The binder covers a surface of cytokinin riboside 5'-monophosphate phosphoribohydrolase, from Staphylococcaceae, made up of two helices, an adjoining loop and the C-terminal tail. The binder itself is a small helical protein of 63 residues. Every structure and binding outcome here comes from computation, with no experiment behind it.

Target: MSVQSLTIYCGAKSGNNPNFKKAAYQVGIDAARLNKTIVYGGGATGLMGAVADGVLSENGKVIGVMPRFLTEQEIAHSKVQDMRIVETMHERKMELEQLGDAIIMLPGGAGTLEEFFEVFTWGQIGLHQKPIGILNVDGYFDHLKALIINAINAGFLEERYLNMLFFKDNLVDMLESFDSYEPVAVRNFHDLK

Starting binder: SEFEEVVEFYVDLFRDNGYSHVTVDMMRRLLREFLEKNGLSLEEVVDKNHRPFVRYVLEDILR

Folding the sequences together gives this model.
Amino acid sequence: MSVQSLTIYCGAKSGNNPNFKKAAYQVGIDAARLNKTIVYGGGATGLMGAVADGVLSENGKVIGVMPRFLTEQEIAHSKVQDMRIVETMHERKMELEQLGDAIIMLPGGAGTLEEFFEVFTWGQIGLHQKPIGILNVDGYFDHLKALIINAINAGFLEERYLNMLFFKDNLVDMLESFDSYEPVAVRNFHDLK
Amino acid sequence: SEFEEVVEFYVDLFRDNGYSHVTVDMMRRLLREFLEKNGLSLEEVVDKNHRPFVRYVLEDILR
Repeated sequence: MSVQSLTIYCGAKSGNNPNFKKAAYQVGIDAARLNKTIVYGGGATGLMGAVADGVLSENGKVIGVMPRFLTEQEIAHSKVQDMRIVETMHERKMELEQLGDAIIMLPGGAGTLEEFFEVFTWGQIGLHQKPIGILNVDGYFDHLKALIINAINAGFLEERYLNMLFFKDNLVDMLESFDSYEPVAVRNFHDLK
Repeated sequence: SEFEEVVEFYVDLFRDNGYSHVTVDMMRRLLREFLEKNGLSLEEVVDKNHRPFVRYVLEDILR
């Protein structure tokens, strides 16, 4: 598949490991240098801001998606020129999914994980056929991977959906994996026959 | 009927993926609406309009 745009889910905070912010900034730089468009939540703080700043430092393309009610209460990134205003949080989430050819999760808290699990679920029900990259900075997501494998072993998640997920340390290796991704077959009506 | 089998398939699909509030009556309404709005046959939904229909359902239940 040809991946031209990347939707990023990541923390609005930077976390306590300086490598989180360094990795987020580097993702922005690498995306710009590879002529990939970054799509993200539009914020100026934490890892969100770092990704956008990295893109802009290399004159790359970045699209922010922000609900109107947060534009006055959240610090929108003032230098992102393509800011898409939506009316609700689900519109934000749907637009973020729709605009990216692939999805990448960087470190973050509960909101980032919620976004990841929602888009992972959306792939399982067939809303999209996109690969999901997980940027595993310093092993931050090791326990997430273990949890997902445990869900498979416990019978709550079909093993084939693990193939949608790509745990990598850098954007370049991740994009290489996306180039060879074969979309996971989703459940369809004719499989019941 | 095949219509009701498709309805149950989508109910199971959504419920198994955490959308536990989806009911048979809700899905029947949504499938009927989607078919009428788009002039589609039932087979066209399951074969090549799965993604548009899933989006239609999600937009309803997340509204």

Residues named here with numbers of 90 and above are the target's, and the rest are the binder's. At the start, binder helix 1 lies against Ile125, Arg187 and Phe189, helix 3 reaches His190, and helix 4 runs past Leu127 toward His90. Each mutant is built on the running best and compared with it.

If the starting binder is given N17F, H50E and E59M, it is predicted to bind the target better. In helix 1, Phe17 keeps the contacts of Asn17 with the target's Thr121 and Ile125 and adds Gln124, plausibly covering more nonpolar surface. In helix 4, Glu50 trades a hydrogen bond to the Ile125 backbone for contact with His128 and Gln129, while Met59, like the glutamate before it, only grazes Met94. No one substitution can take the credit, and all three carry forward.

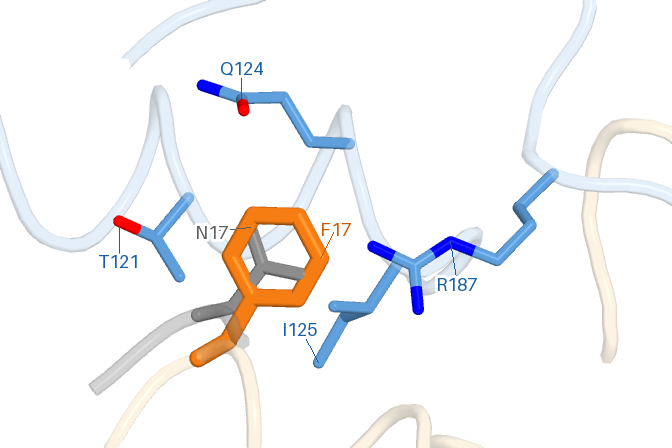
N17F beside the target's Thr121, Gln124, Ile125 and Arg187, with the old side chain gray, the new one orange and target residues blue. Only one of the repeated predictions is pictured each time, with dashes for its possible hydrogen bonds; the discussion ignores those that don't recur across predictions.

When F9K, D12W and R51N are introduced into the running best, predicted binding is greatly weakened. The mutant has no reliable pose, so only the old contacts offer clues. Phe9 sits against the target's Arg187, Asn188, Phe189 and Leu192, a setting that may suit a charged lysine poorly. Arg51 hydrogen-bonds to the Arg187 backbone, probably beyond an asparagine's reach, whereas Asp12 is peripheral.

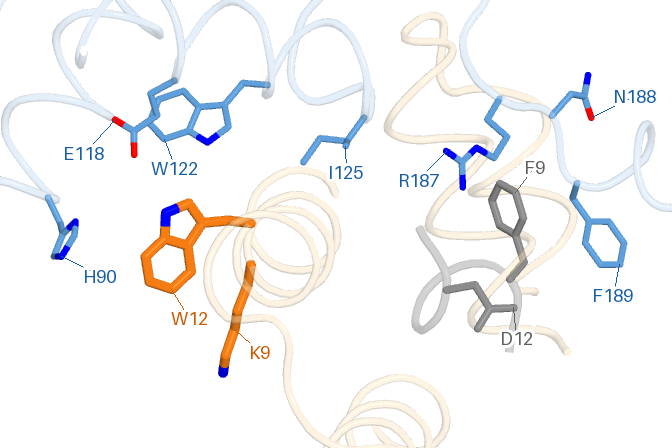
F9K and D12W laid onto the earlier design's pose, with target residues including Trp122, Ile125, Arg187 and Phe189.

If we introduce E2A, F9R and R51L, what we expect to see is much looser binding. Again the complex cannot be modelled with confidence. Glu2 and Phe9 both rest on the target's Phe189 in the running best, and leucine cannot make the side-chain hydrogen bonds of Arg51. This mutant and the previous one both alter positions 9 and 51, so either could be responsible.

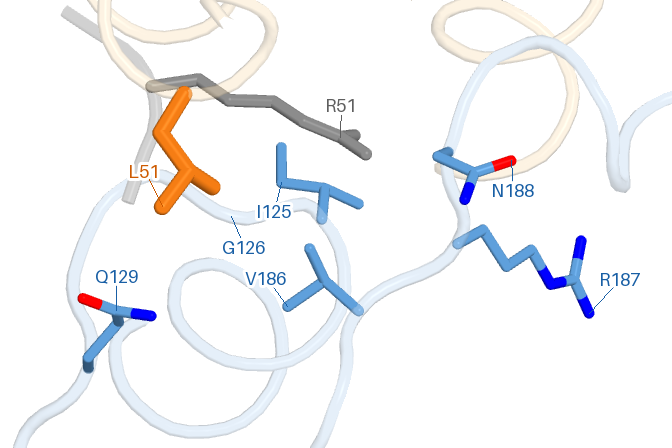
R51L near the target's Ile125, Gly126, Gln129 and Arg187.

Given E2K, V54I and R55A, the binder is expected to bind the target worse. Lys2 still touches Phe189, and Ile54 meets the same stretch, Ile125 to Leu127, as the valine. The clearest loss is at position 55 in helix 4, where alanine gives up the salt bridge to the target's Glu97 and most of the contact with Leu127. That is a plausible cause, though it is not isolated.

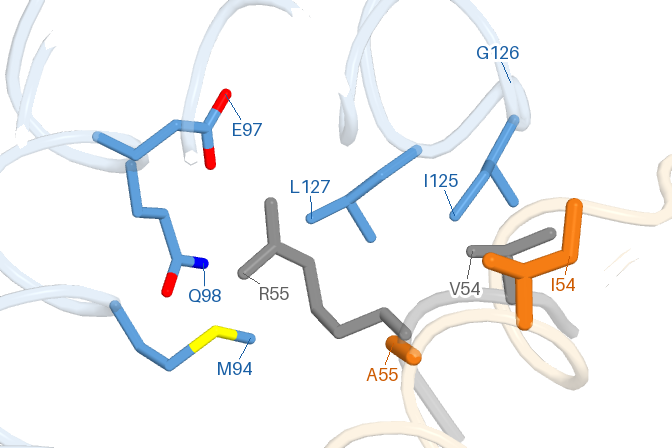
V54I and R55A, with target residues including Glu97, Ile125, Gly126 and Leu127.

When L62Q is introduced, predicted binding is left essentially unchanged. Near the end of helix 4, Gln62 keeps the leucine's contact with the target's His90 and adds a hydrogen bond to it. An exposed hydrogen bond may do little more than replace one with water. The running best keeps Leu62.

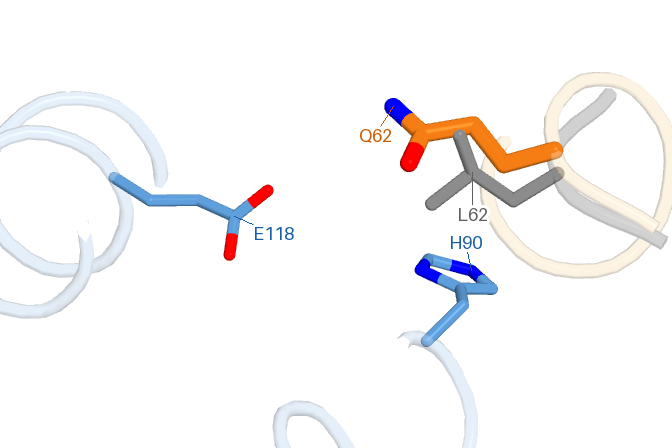
L62Q beside the target's His90 and Glu118.

If we introduce D47G, V54K and L58V, the predicted result is tighter binding. Lys54 stays against the target's Ile125 and Gly126 and adds a hydrogen bond to the Ile125 backbone, something the valine side chain cannot do. One turn along helix 4, Val58 retains Trp122 and Leu127 and picks up Met94. Gly47 drops the aspartate's hydrogen bond to His190, which appears dispensable in this combination. All three substitutions enter the running best.

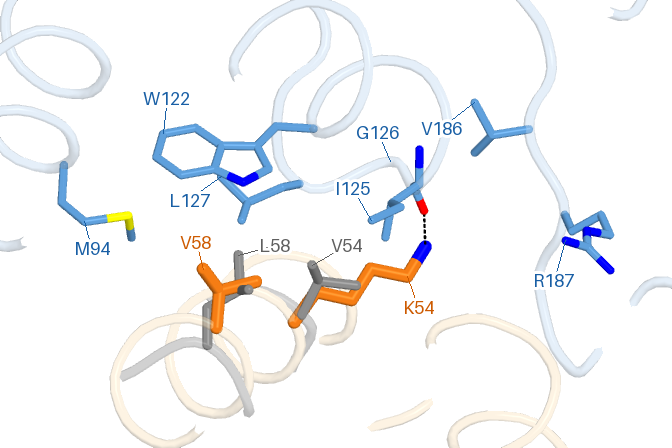
V54K and L58V, with target residues including Met94, Trp122, Ile125 and Leu127.

With F17N, E50H and K54A, the binder is predicted to bind worse. Asn17 touches only the target's Ile125, leaving Thr121 and Gln124. His50 takes up a hydrogen bond to the Ile125 backbone, where Glu50 only brushes the tail, but Ala54 loses the lysine's bond to that same residue and touches Leu127 instead. The smaller side chains at 17 and 54 seem the likelier causes.

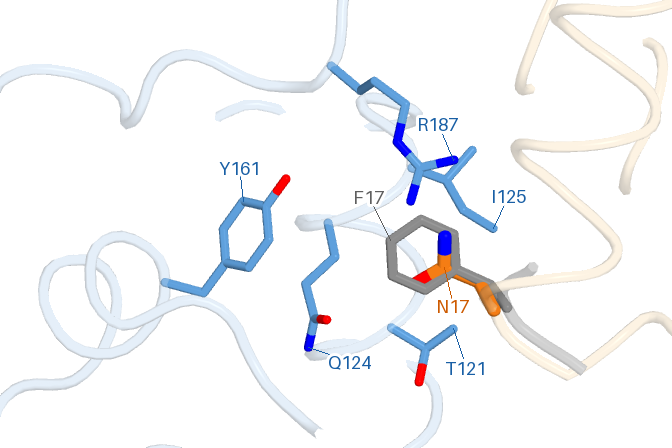
F17N, with target residues including Thr121, Gln124 and Ile125.

When F9K alone is introduced, predicted binding is sharply weakened. Lys9 still reaches the target's Phe189 and Leu192 but lets go of Arg187 and Asn188. The binder's Glu2 and Glu5 also come off Phe189, and new contacts there from Tyr10 and Glu50 do not compensate. The flat ring of Phe9 probably seats helix 1 against the tail, whereas lysine is flexible and brings a positive charge near Arg187.

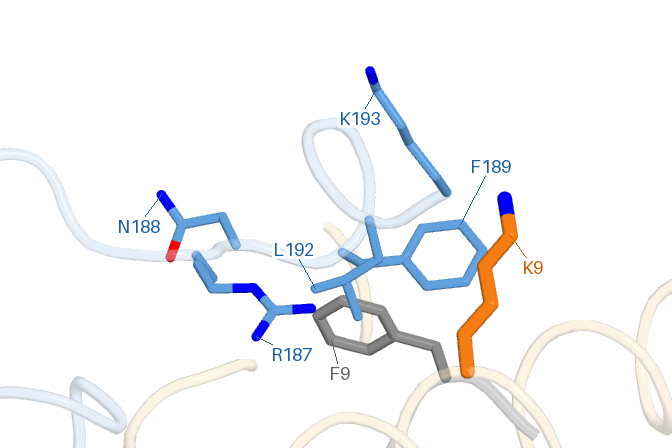
F9K among the target's Arg187, Asn188, Phe189, Leu192 and Lys193.

If we introduce V6T, F9M and Y19R, we expect far looser binding. No trustworthy pose emerges. Threonine puts a hydroxyl where Val6 meets the target's Phe189, methionine removes the ring at 9, and arginine replaces the loop tyrosine that hydrogen-bonds to Trp122 and leans on Ile125. Nonpolar character alone may be insufficient at position 9, but the other substitutions leave that open.

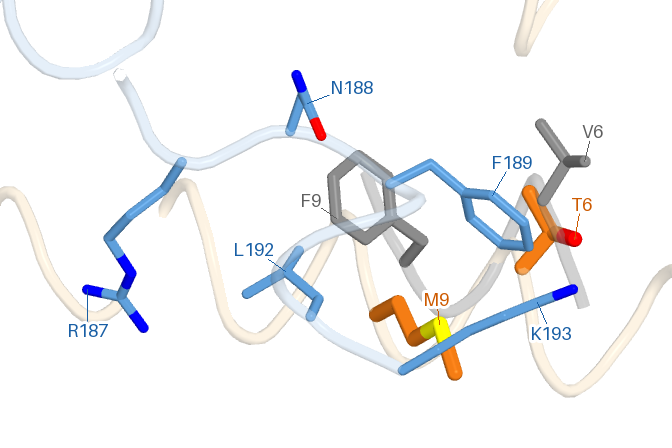
F9M and V6T, with target residues including Arg187, Phe189 and Leu192.

If the binder is given L13E, F17H and Y19F, it is expected to bind much worse. Its placement is too uncertain to give new contacts. In the running best, all three positions touch the target's Ile125, so a charge at 13 and a more polar ring at 17 may spoil a shared hydrophobic patch. Phe19 also lacks the hydroxyl for the hydrogen bond to Trp122.

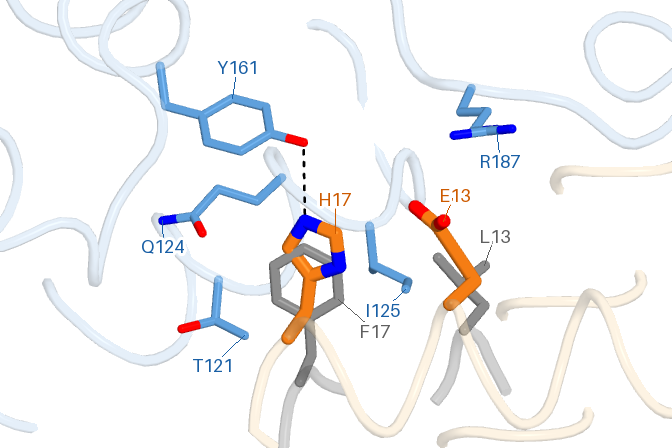
F17H and L13E, with target residues including Thr121, Ile125 and Arg187.

When V6F is introduced, predicted binding is improved. Both side chains touch the target's Phe189, but the aromatic ring presumably offers it a broader face. Elsewhere, Glu2 gains a salt bridge to Lys193 and Glu50 a hydrogen bond to the Phe189 backbone, while Leu13 slips off Ile125. Since the substitution comes alone, the gain traces to Phe6, which joins the running best.

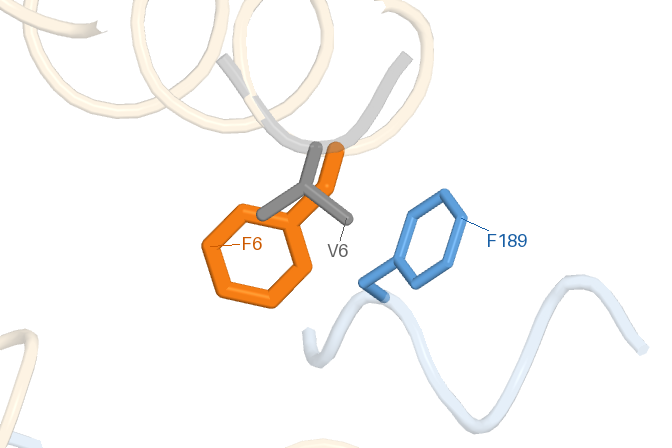
V6F beside the target's Phe189.

If we introduce F6V, F17N and L62M, the prediction is much looser binding. Val6 still meets the target's Phe189, but the salt bridge from Glu2 to Lys193 disappears. Asn17 again loses Thr121 and Gln124, and Met62 keeps His90 but not Trp122. Undoing V6F probably explains part of the drop, and the reduced coverage at 17 may add to it.

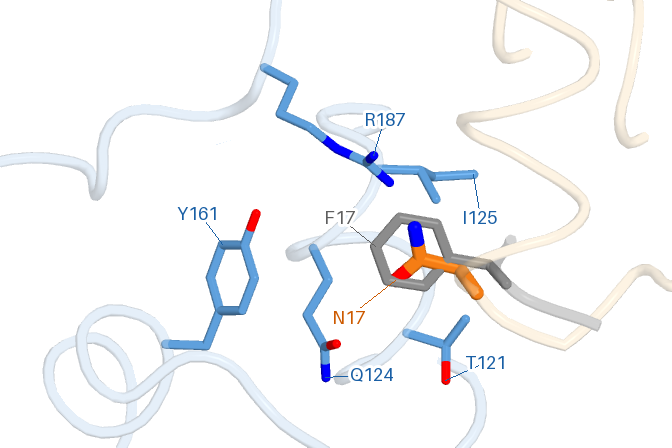
F17N near the target's Thr121, Gln124, Ile125, Tyr161 and Arg187.

Given F17Q, E50T and R51Y, the binder is predicted to bind far worse. The model cannot settle on a convincing complex. By now Glu50 hydrogen-bonds to the backbone of the target's Phe189 and His190, and Arg51 to Gln129. A short threonine and a rigid tyrosine may be unable to keep those links, while Gln17 puts a polar group by Ile125. Their separate effects are unknown.

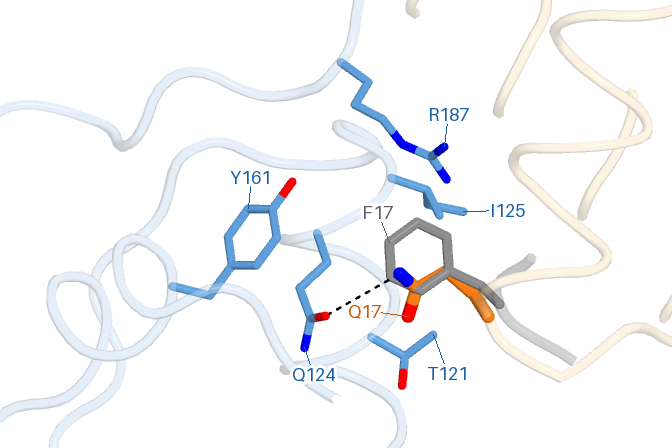
F17Q, with target residues including Thr121, Gln124 and Ile125.

When V46L, K54N and M59G are introduced, predicted binding is severely weakened. In the running best, Lys54 ties the target's loop to its tail, hydrogen-bonding to the backbones of Ile125 and Arg187 and to Asn188. The shorter Asn54 merely grazes Leu127, and Glu50 also loses its hold on Asn188 and Phe189. Leu46 keeps Phe189 but not His190. Gly59 gives up Met94 and a backbone hydrogen bond to His90, and may also destabilize helix 4.

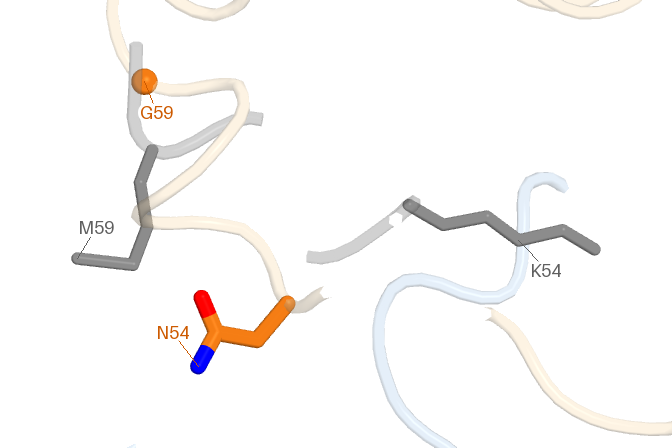
K54N and M59G, with the old binder laid onto the new pose and no target residue close enough to be drawn.

If we introduce K54E alone, what we expect to see is far looser binding. Glu54 touches the target's Ile125 and Leu127 but makes none of the lysine's hydrogen bonds. The Glu2 salt bridge and the bond from Glu50 to the Phe189 backbone go too. Although Arg187 is nearby, this site seems to present backbone carbonyls, which welcome an ammonium group and repel a carboxylate.

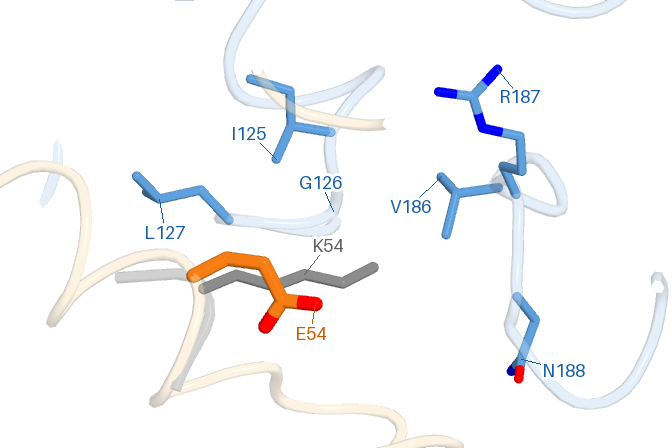
K54E, with target residues including Ile125, Leu127, Arg187 and Asn188.

The best design overall is the one obtained with V6F, which also carries N17F, D47G, H50E, V54K, L58V and E59M. It has a confidently modelled interface and is predicted to bind far better than the starting binder.

Final binder: SEFEEFVEFYVDLFRDFGYSHVTVDMMRRLLREFLEKNGLSLEEVVGKNERPFKRYVVMDILR

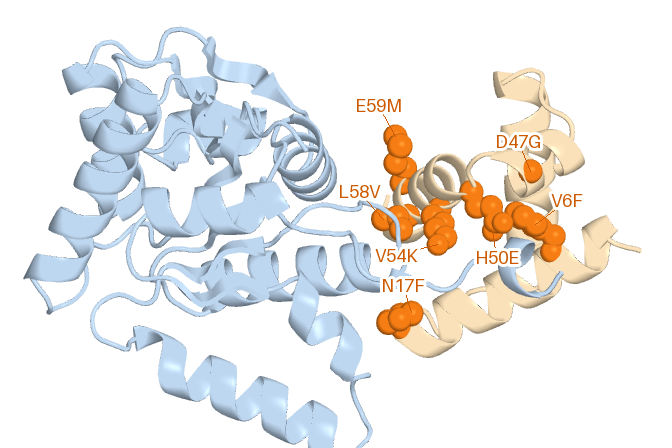
The whole final complex, with the target pale blue, the binder pale orange and the side chains that differ from the start as orange spheres.

Against this target, the predictions favor aromatic rings at binder positions 6 and 9, against the tail around Phe189, and a lysine at 54 that donates hydrogen bonds to both loop and tail. Single substitutions support each of these choices.

With evidence only from combined substitutions, they also favor nonpolar side chains at 13 and 17, with Phe17 covering Thr121, Gln124 and Ile125, and Tyr19 bonded to Trp122. On helix 4 they favor Glu50 facing the tail's backbone, Arg51 by Gln129 and Arg55 paired with Glu97. Position 62 appears to accept leucine or glutamine.

The clearest things to avoid are lysine at 9, glutamate at 54 and a return to valine at 6. Polar side chains at 17, and alanine or asparagine at 54, also go with weaker predicted binding.